# Substitutions in a minibinder against ribosome-binding factor A

The target is bacterial ribosome-binding factor A.

Target sequence: MPKRAEQIAEVIQRKLNDFFIREIEFPRDSLVTITNVRVTPDLKHAILLLSILPITKTGTVLKIITKRLGQARRFLSQQLTARQCPELKLAVDDFALKNRKIEKLLADIKKPESLN

Starting binder sequence: MSERERRRERLLREFLRQIIRHLRALKRGLRAMRRSGRGSSEERRSIRESVEAFVREQKRLLEDLYRESGDADPELFREIFELFREIFEEIRRD

Modelled complex:
Amino acid sequence: MPKRAEQIAEVIQRKLNDFFIREIEFPRDSLVTITNVRVTPDLKHAILLLSILPITKTGTVLKIITKRLGQARRFLSQQLTARQCPELKLAVDDFALKNRKIEKLLADIKKPESLN
Amino acid sequence: MSERERRRERLLREFLRQIIRHLRALKRGLRAMRRSGRGSSEERRSIRESVEAFVREQKRLLEDLYRESGDADPELFREIFELFREIFEEIRRD
């Protein structure tokens, strides 16, 4: 089963993490990492999922990245060459940091279903 | 195996893979930041402390989850605990 969108997402994640390190000045006591990229099946949009530590810097970092999205997309376009370059959107990575989905999984596992 | 049990296993596996993606990205980010040489010693220490606190919280949760369901996906759990170890090593290299 071909996963063209998934292959492109992995390239985007690596290239834009490099761009962030080299070209964007984040608060100096923060670490900003793209932890996942979701590309739509039509390859027109990419959602960048961000881990921002410490979490108190989230708003500031999102504003900084938002101002630079055009630059980030231009850089990405040069890296993708013969590939379509999607429009970029930002989101905070909820799955690894937030415990609500994890708490649900733990609750489901602990429920007694069969004791014998 | 019931449909409910199959669904729980799929959700667990998907969650574990998301954790792996996140931990791999954190490890690479720490390594890249260290190699860049940017920031004062205080700034780098503050980042390491923030990352360590986050990772320790995730590790405690995953240890609980492993006790409850480690037999379902032992290879994914092993990869996660190896990634935790690797991240702590990366933190110490500074």

All structures and binding effects described here are computed, and none has been measured.

## Trial 1: Glu43Leu

Glu43Leu, in the binder's second helix, makes a far poorer predicted binder than the starting design. Glutamate lies against target Arg28, while leucine touches both Arg28 and Asp29. The added contact probably cannot make up for losing a negative charge beside the arginine.

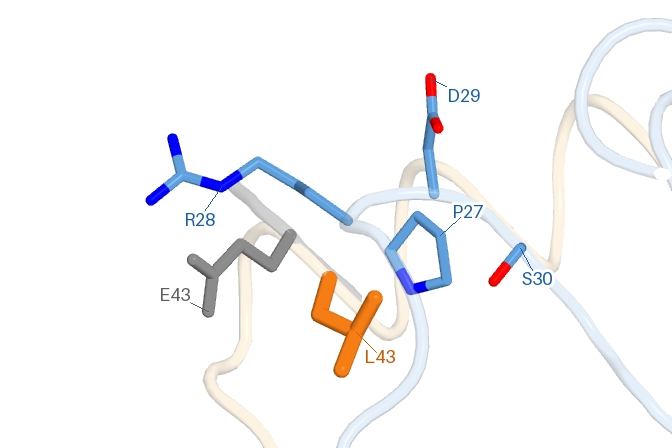
Glu43Leu near target Arg28 and Asp29, with the old side chain gray, the new one orange and target residues blue. These views use one predicted model apiece and draw its polar contacts as dashes; the discussion ignores those that don't recur across predictions.

## Trial 2: Arg28Lys

Arg28Lys, in the binder's first helix, leaves predicted affinity essentially unchanged and is not kept. Arginine only grazes target Gln13 and lysine finds no lasting partner, suggesting that neither contributes much.

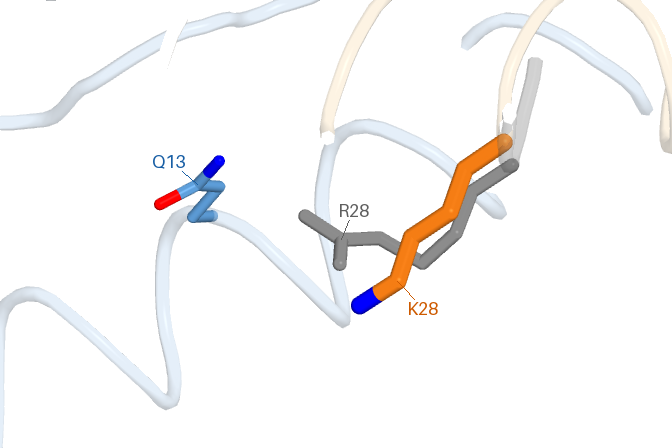
Binder Arg28Lys beside target Gln13.

## Trial 3: Arg4Ala, Arg21Phe and Arg28Tyr

Together, Arg4Ala, Arg21Phe and Arg28Tyr lower predicted affinity relative to the start. Ala4 removes a positive charge near target Lys111, Phe21 keeps the contact with target Asn36, and Tyr28 brushes target Ile21. Binder Gln18 gains a hydrogen bond to target Lys98, but binder His22 loses its bond to target Asp93. No single substitution can be blamed.

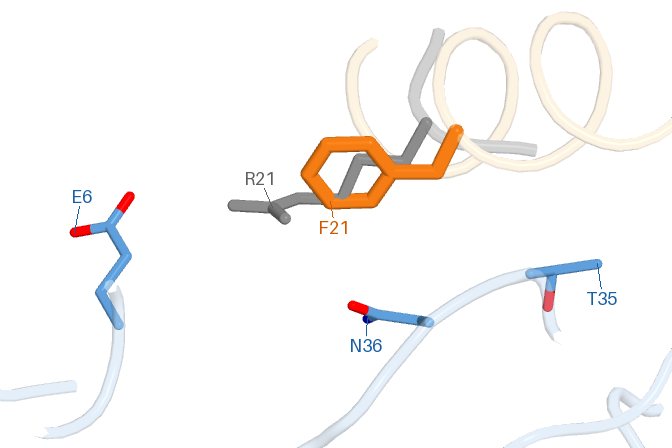
Arg21Phe with target Glu6, Thr35 and Asn36.

## Trial 4: Phe15Tyr, Ala25Tyr and Glu68Ser

The combination of Phe15Tyr, Ala25Tyr and Glu68Ser is strongly disfavored by the calculation. In the starting design, Phe15 meets target Ile102, Ala25 meets target Thr35, and Glu68 meets target Ile109 and Lys110. The variant cannot be placed reliably, so its contacts are unknown. Tyrosine may be too large for the alanine's site.

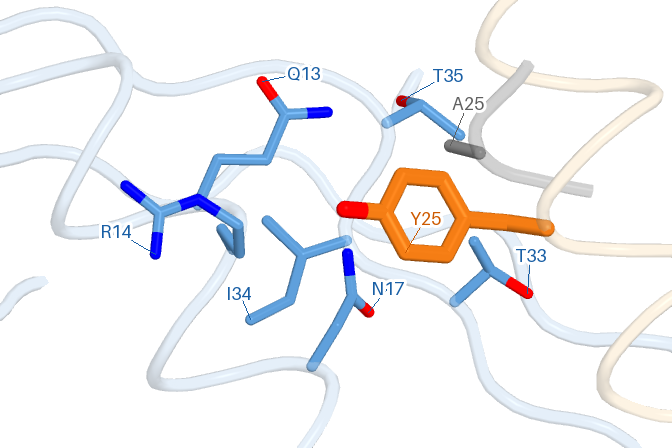
Ala25Tyr with target Gln13, Asn17, Thr33 and Thr35.

## Trial 5: Leu12Tyr and Ser50Glu

Predicted affinity falls sharply with Leu12Tyr and Ser50Glu. Tyr12 engages target Leu105 more fully than leucine does, and Glu50 stays against target Pro54. Binder Arg38, in a loop, loses its hydrogen bond to the backbone of target Ile21. Either larger side chain might disturb how the binder sits.

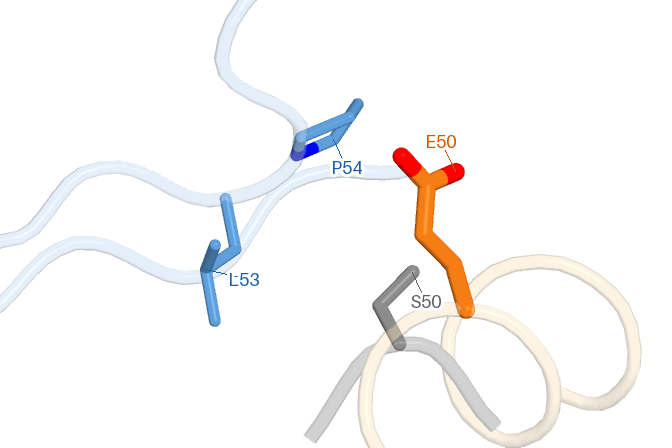
Ser50Glu beside target Leu53 and Pro54.

## Trial 6: Val51Leu

Val51Leu alone gives a much poorer predicted binder than the start. This second-helix valine lightly touches the target's strand residues Leu31 and Leu53, whereas leucine rests against Leu53. The contacts do not explain so large a penalty.

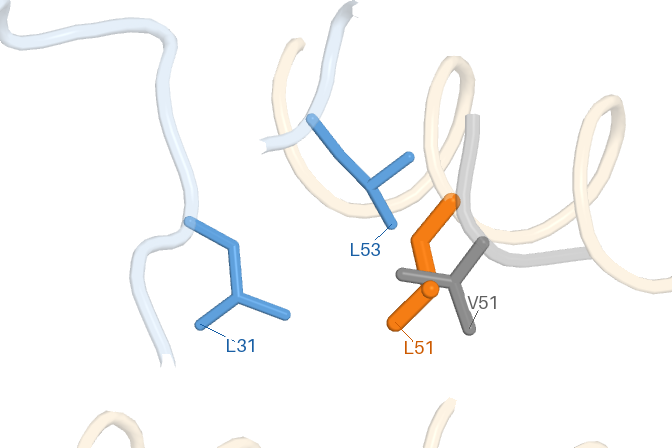
Val51Leu with target Leu31 and Leu53.

## Trial 7: Glu5Asn, Phe54Tyr and Ser69Leu

The calculation disfavors Glu5Asn, Phe54Tyr and Ser69Leu as a set. Asn5 removes a negative charge near target Glu113, while Tyr54 and Leu69 preserve contacts with target Leu53 and Ile109, respectively. Binder His22 loses its hydrogen bond to target Ser51, which may contribute to the decline.

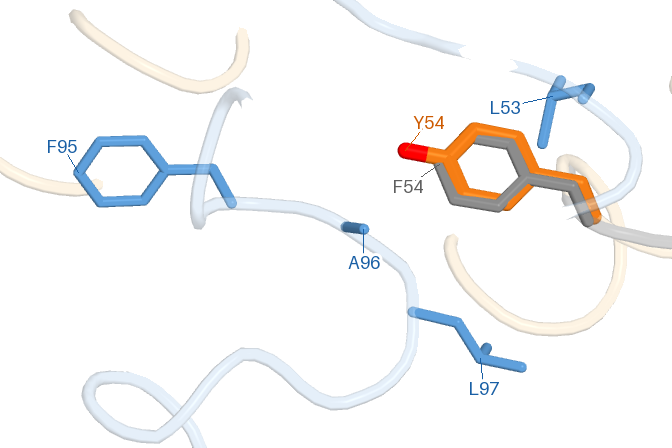
Phe54Tyr near target Leu53 and Phe95.

## Trial 8: His22Tyr and Glu43Val

With His22Tyr and Glu43Val, predicted affinity falls below that of the start. Tyr22 keeps histidine's contacts with target Thr35, Ser51 and Asp93 and adds Phe95, retaining the hydrogen bond to Ser51 but not that to Asp93. Val43 still touches target Arg28. Given trial 1, the missing acidic side chain is a plausible cause.

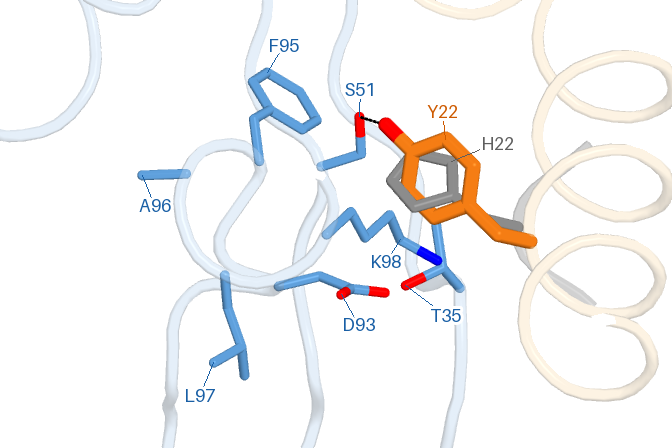
His22Tyr among target Thr35, Ser51, Asp93 and Phe95.

## Trial 9: Arg21Lys and Ala25Lys

Pairing Arg21Lys with Ala25Lys yields a far poorer predicted binder. The original residues lie against Asn36 and Thr35, respectively, on a target strand, but no dependable arrangement emerges for the variant. As in trial 4, crowding at binder position 25 is possible, though not isolated.

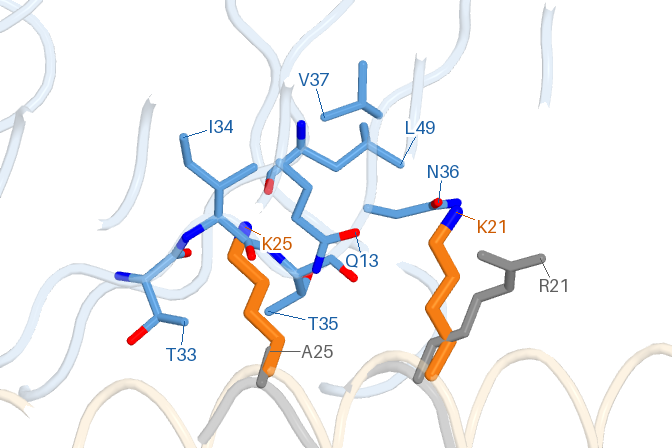
Ala25Lys and Arg21Lys overlaid on the earlier design's pose, near target Thr35 and Asn36.

## Trial 10: Arg4Asn, Gln18Phe and Arg28Glu

Arg4Asn, Gln18Phe and Arg28Glu are jointly disfavored, leaving the start as the best design so far. Unlike glutamine, Phe18 settles against target Asp93, Phe95 and Lys98, while Asn4 and Glu28 have no stable target partner. The new ring may interfere with binder His22, which loses its hydrogen bond to Asp93.

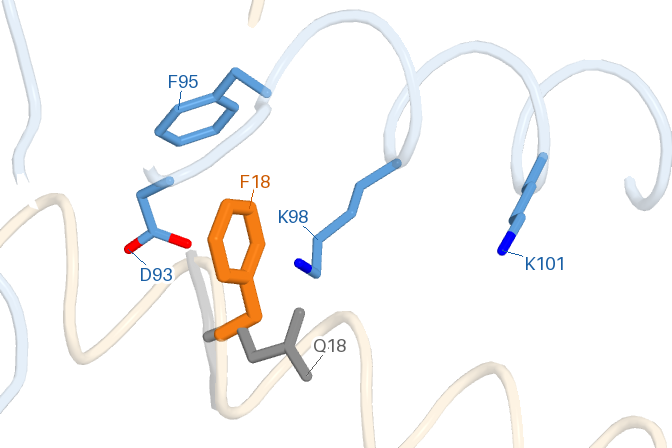
Gln18Phe with target Asp93, Phe95, Lys98 and Lys101.

## Trial 11: Gly29Thr

Predicted affinity rises with Gly29Thr, and this variant becomes the best design so far. The first-helix glycine scarcely reaches target Leu31 and Thr33, whereas threonine leans on Leu31 and hydrogen-bonds to Thr33. Its methyl and hydroxyl groups appear to suit this partly nonpolar, partly polar strand. Nearby, binder Arg21 gains contact with target Thr35 as binder Ala25 loses it.

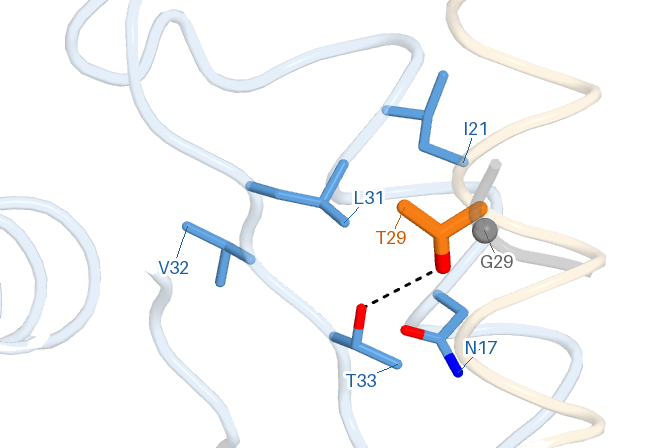
Gly29Thr beside target Leu31, Val32 and Thr33.

## Trial 12: His22Gln

Added to the Thr29 design, His22Gln is disfavored by the calculation. Histidine here touches target Thr35 and Phe95 and hydrogen-bonds to Ser51. Glutamine additionally reaches target Asp93 and Lys98, but bonds to Asp93 instead. A ring that can bond to Ser51 may matter more than broader contact.

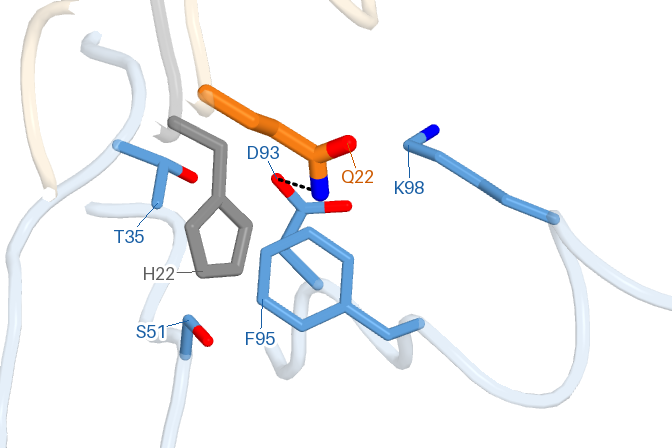
His22Gln with target Thr35, Ser51, Asp93, Phe95 and Lys98.

## Trial 13: Phe15Ile, His22Tyr and Glu68Tyr

Phe15Ile, His22Tyr and Glu68Tyr produce a better predicted binder, and all are carried forward with Thr29. Ile15 stays against target Lys98 and exchanges Ile102 for Lys101. Tyr22 preserves the hydrogen bond to target Ser51 while also lying against Ser51 and Asp93. Where Glu68 meets only target Leu106, Tyr68 extends along the helix to Ile109 and Lys110.

The larger rings plausibly cover more surface, although the credit cannot be divided. Tyr22's presence here also points toward Glu43Val as the liability in trial 8.

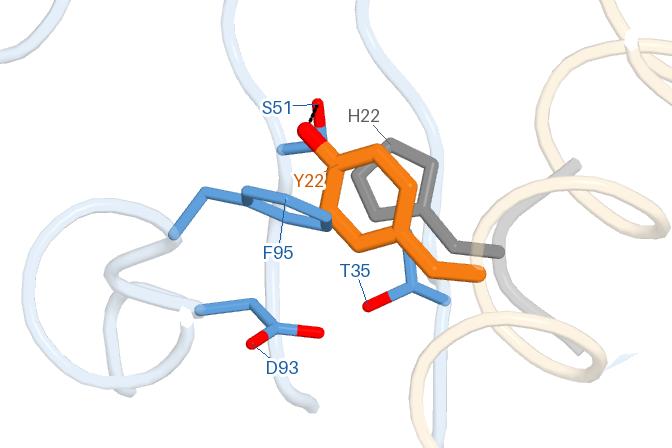
His22Tyr beside target Thr35, Ser51, Asp93 and Phe95.

## Trial 14: Ile19Ser, Met33Tyr and Glu43Leu

Against the best design so far, Ile19Ser, Met33Tyr and Glu43Leu reduce predicted affinity. Ser19 largely gives up isoleucine's contact with target Phe95. Methionine meets target Ile21 and Leu31, but Tyr33 only skims Ile21. Leu43 forfeits the salt bridge that glutamate now makes with target Arg28, and binder Thr29 loses its hydrogen bond to target Thr33. Any of these losses could contribute.

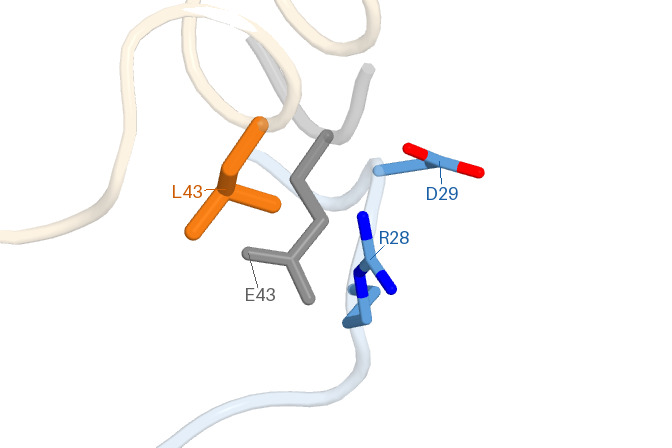
Glu43Leu near target Arg28 and Asp29.

## Trial 15: Arg8Val and Met33Tyr

The calculation favors Arg8Val with Met33Tyr, and both join the best design so far. Val8 gives up a salt bridge to target Asp108 but touches Leu105 as well as Ile109, a seemingly good match for this nonpolar helix face. Tyr33 retains contact with target Leu31, though not Ile21. Binder Leu12 and Ile15 now reach target Ile102, and binder Gln18 hydrogen-bonds to target Lys98. Neither substitution is tested alone.

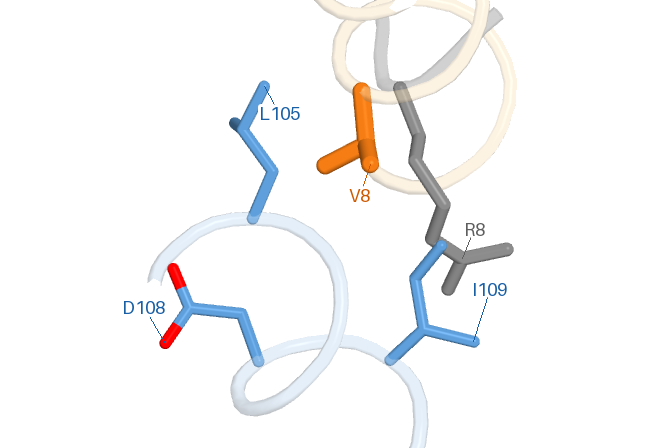
Arg8Val with target Leu105, Asp108 and Ile109.

## Trial 16: Leu11Glu

Leu11Glu makes a poorer predicted binder than the trial 15 design. Leucine rests on target Leu105, which glutamate hardly reaches. Binder Val8 also leaves Leu105, and binder Leu12 and Ile15 leave target Ile102. A charge seems to loosen this hydrophobic patch, outweighing gains such as a salt bridge between binder Arg4 and target Glu113.

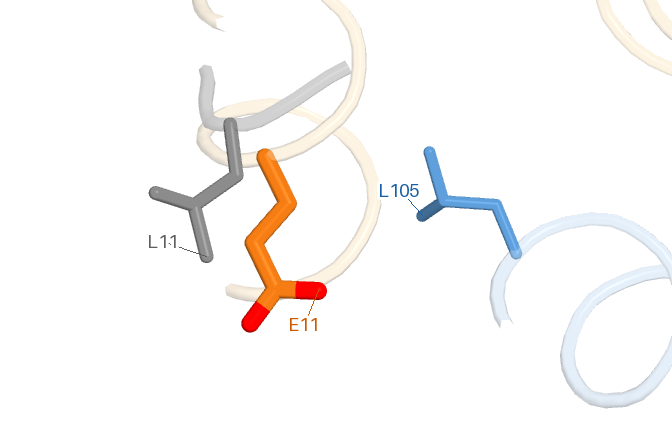
Leu11Glu beside target Leu105.

## Trial 17: Ser36Ala, Glu43Leu and Leu65Ile

Predicted affinity falls steeply with Ser36Ala, Glu43Leu and Leu65Ile. Ala36, like serine, only grazes target Ile21, and Leu43 again loses the salt bridge to target Arg28. Leu65 nestles among target Asn99, Ile102, Glu103 and Leu106, whereas isoleucine merely brushes Leu106. The binder shifts, and its Leu11 and Ile15 lose contacts along that target helix. Both the lost charge and isoleucine's branching near the backbone may be responsible.

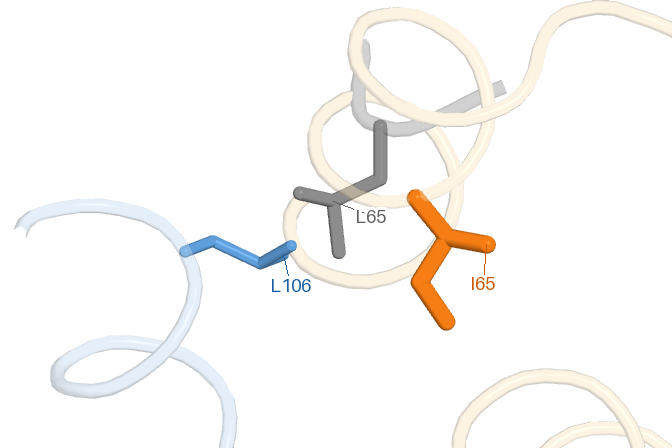
Leu65Ile near target Leu106, with the old binder superposed on the new pose.

## Trial 18: Glu5Lys

Glu5Lys is about neutral in the calculation and is not adopted. Glutamate has no persistent target contact in this design, and lysine only approaches target Ile109 and Glu113, apparently too loosely for the charge reversal to matter.

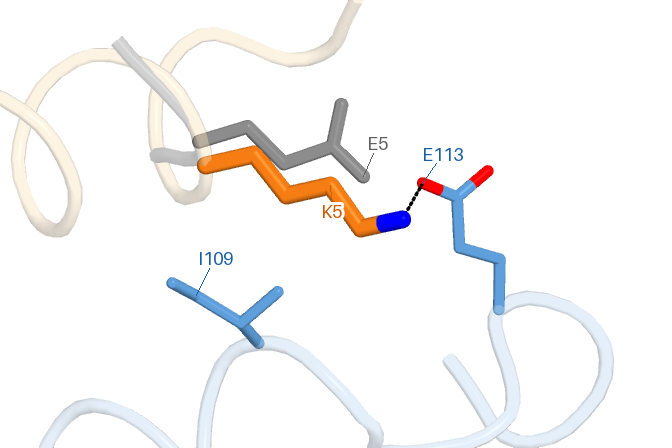
Glu5Lys with target Ile109 and Glu113.

## The final design and what the predictions favor

The best design overall comes from trial 15 and is a far better predicted binder than the start, with a confidently modelled interface. It carries Arg8Val, Phe15Ile, His22Tyr, Gly29Thr, Met33Tyr and Glu68Tyr.

Final binder sequence: MSERERRVERLLREILRQIIRYLRALKRTLRAYRRSGRGSSEERRSIRESVEAFVREQKRLLEDLYRYSGDADPELFREIFELFREIFEEIRRD

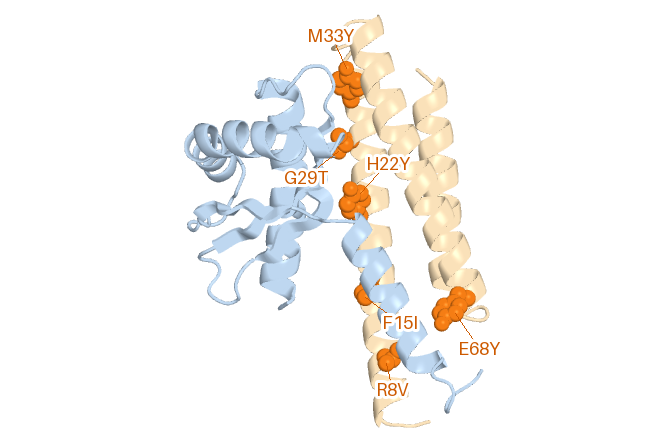
The final complex, with the target pale blue, the binder pale orange and side chains that differ from the start as orange spheres.

Along the target helix from Phe95 to Lys110, the predictions favor a largely nonpolar binder surface. Val8, Leu11, Leu12, Ile15 and Ile19 supply it from the first helix, and Phe54, Leu65 and Tyr68 from the second.

Against the target's strands, they favor side chains that combine close contact with hydrogen bonding. Binder position 22 appears to need a polar ring that reaches target Ser51, and position 29 suits a threonine that bonds to target Thr33, the only gain traced to a single substitution. Opposite Arg28 in the target loop, they favor glutamate at binder position 43, since every variant with a nonpolar residue there fares worse.

The predictions argue against a negative charge at binder position 11 and leucine at position 51. Less certainly, because these changes come with others, they also disfavor large side chains at position 25, serine at position 19 and isoleucine at position 65. Added contact does not reliably raise predicted affinity, especially when it costs a matched charge or disturbs a hydrophobic patch.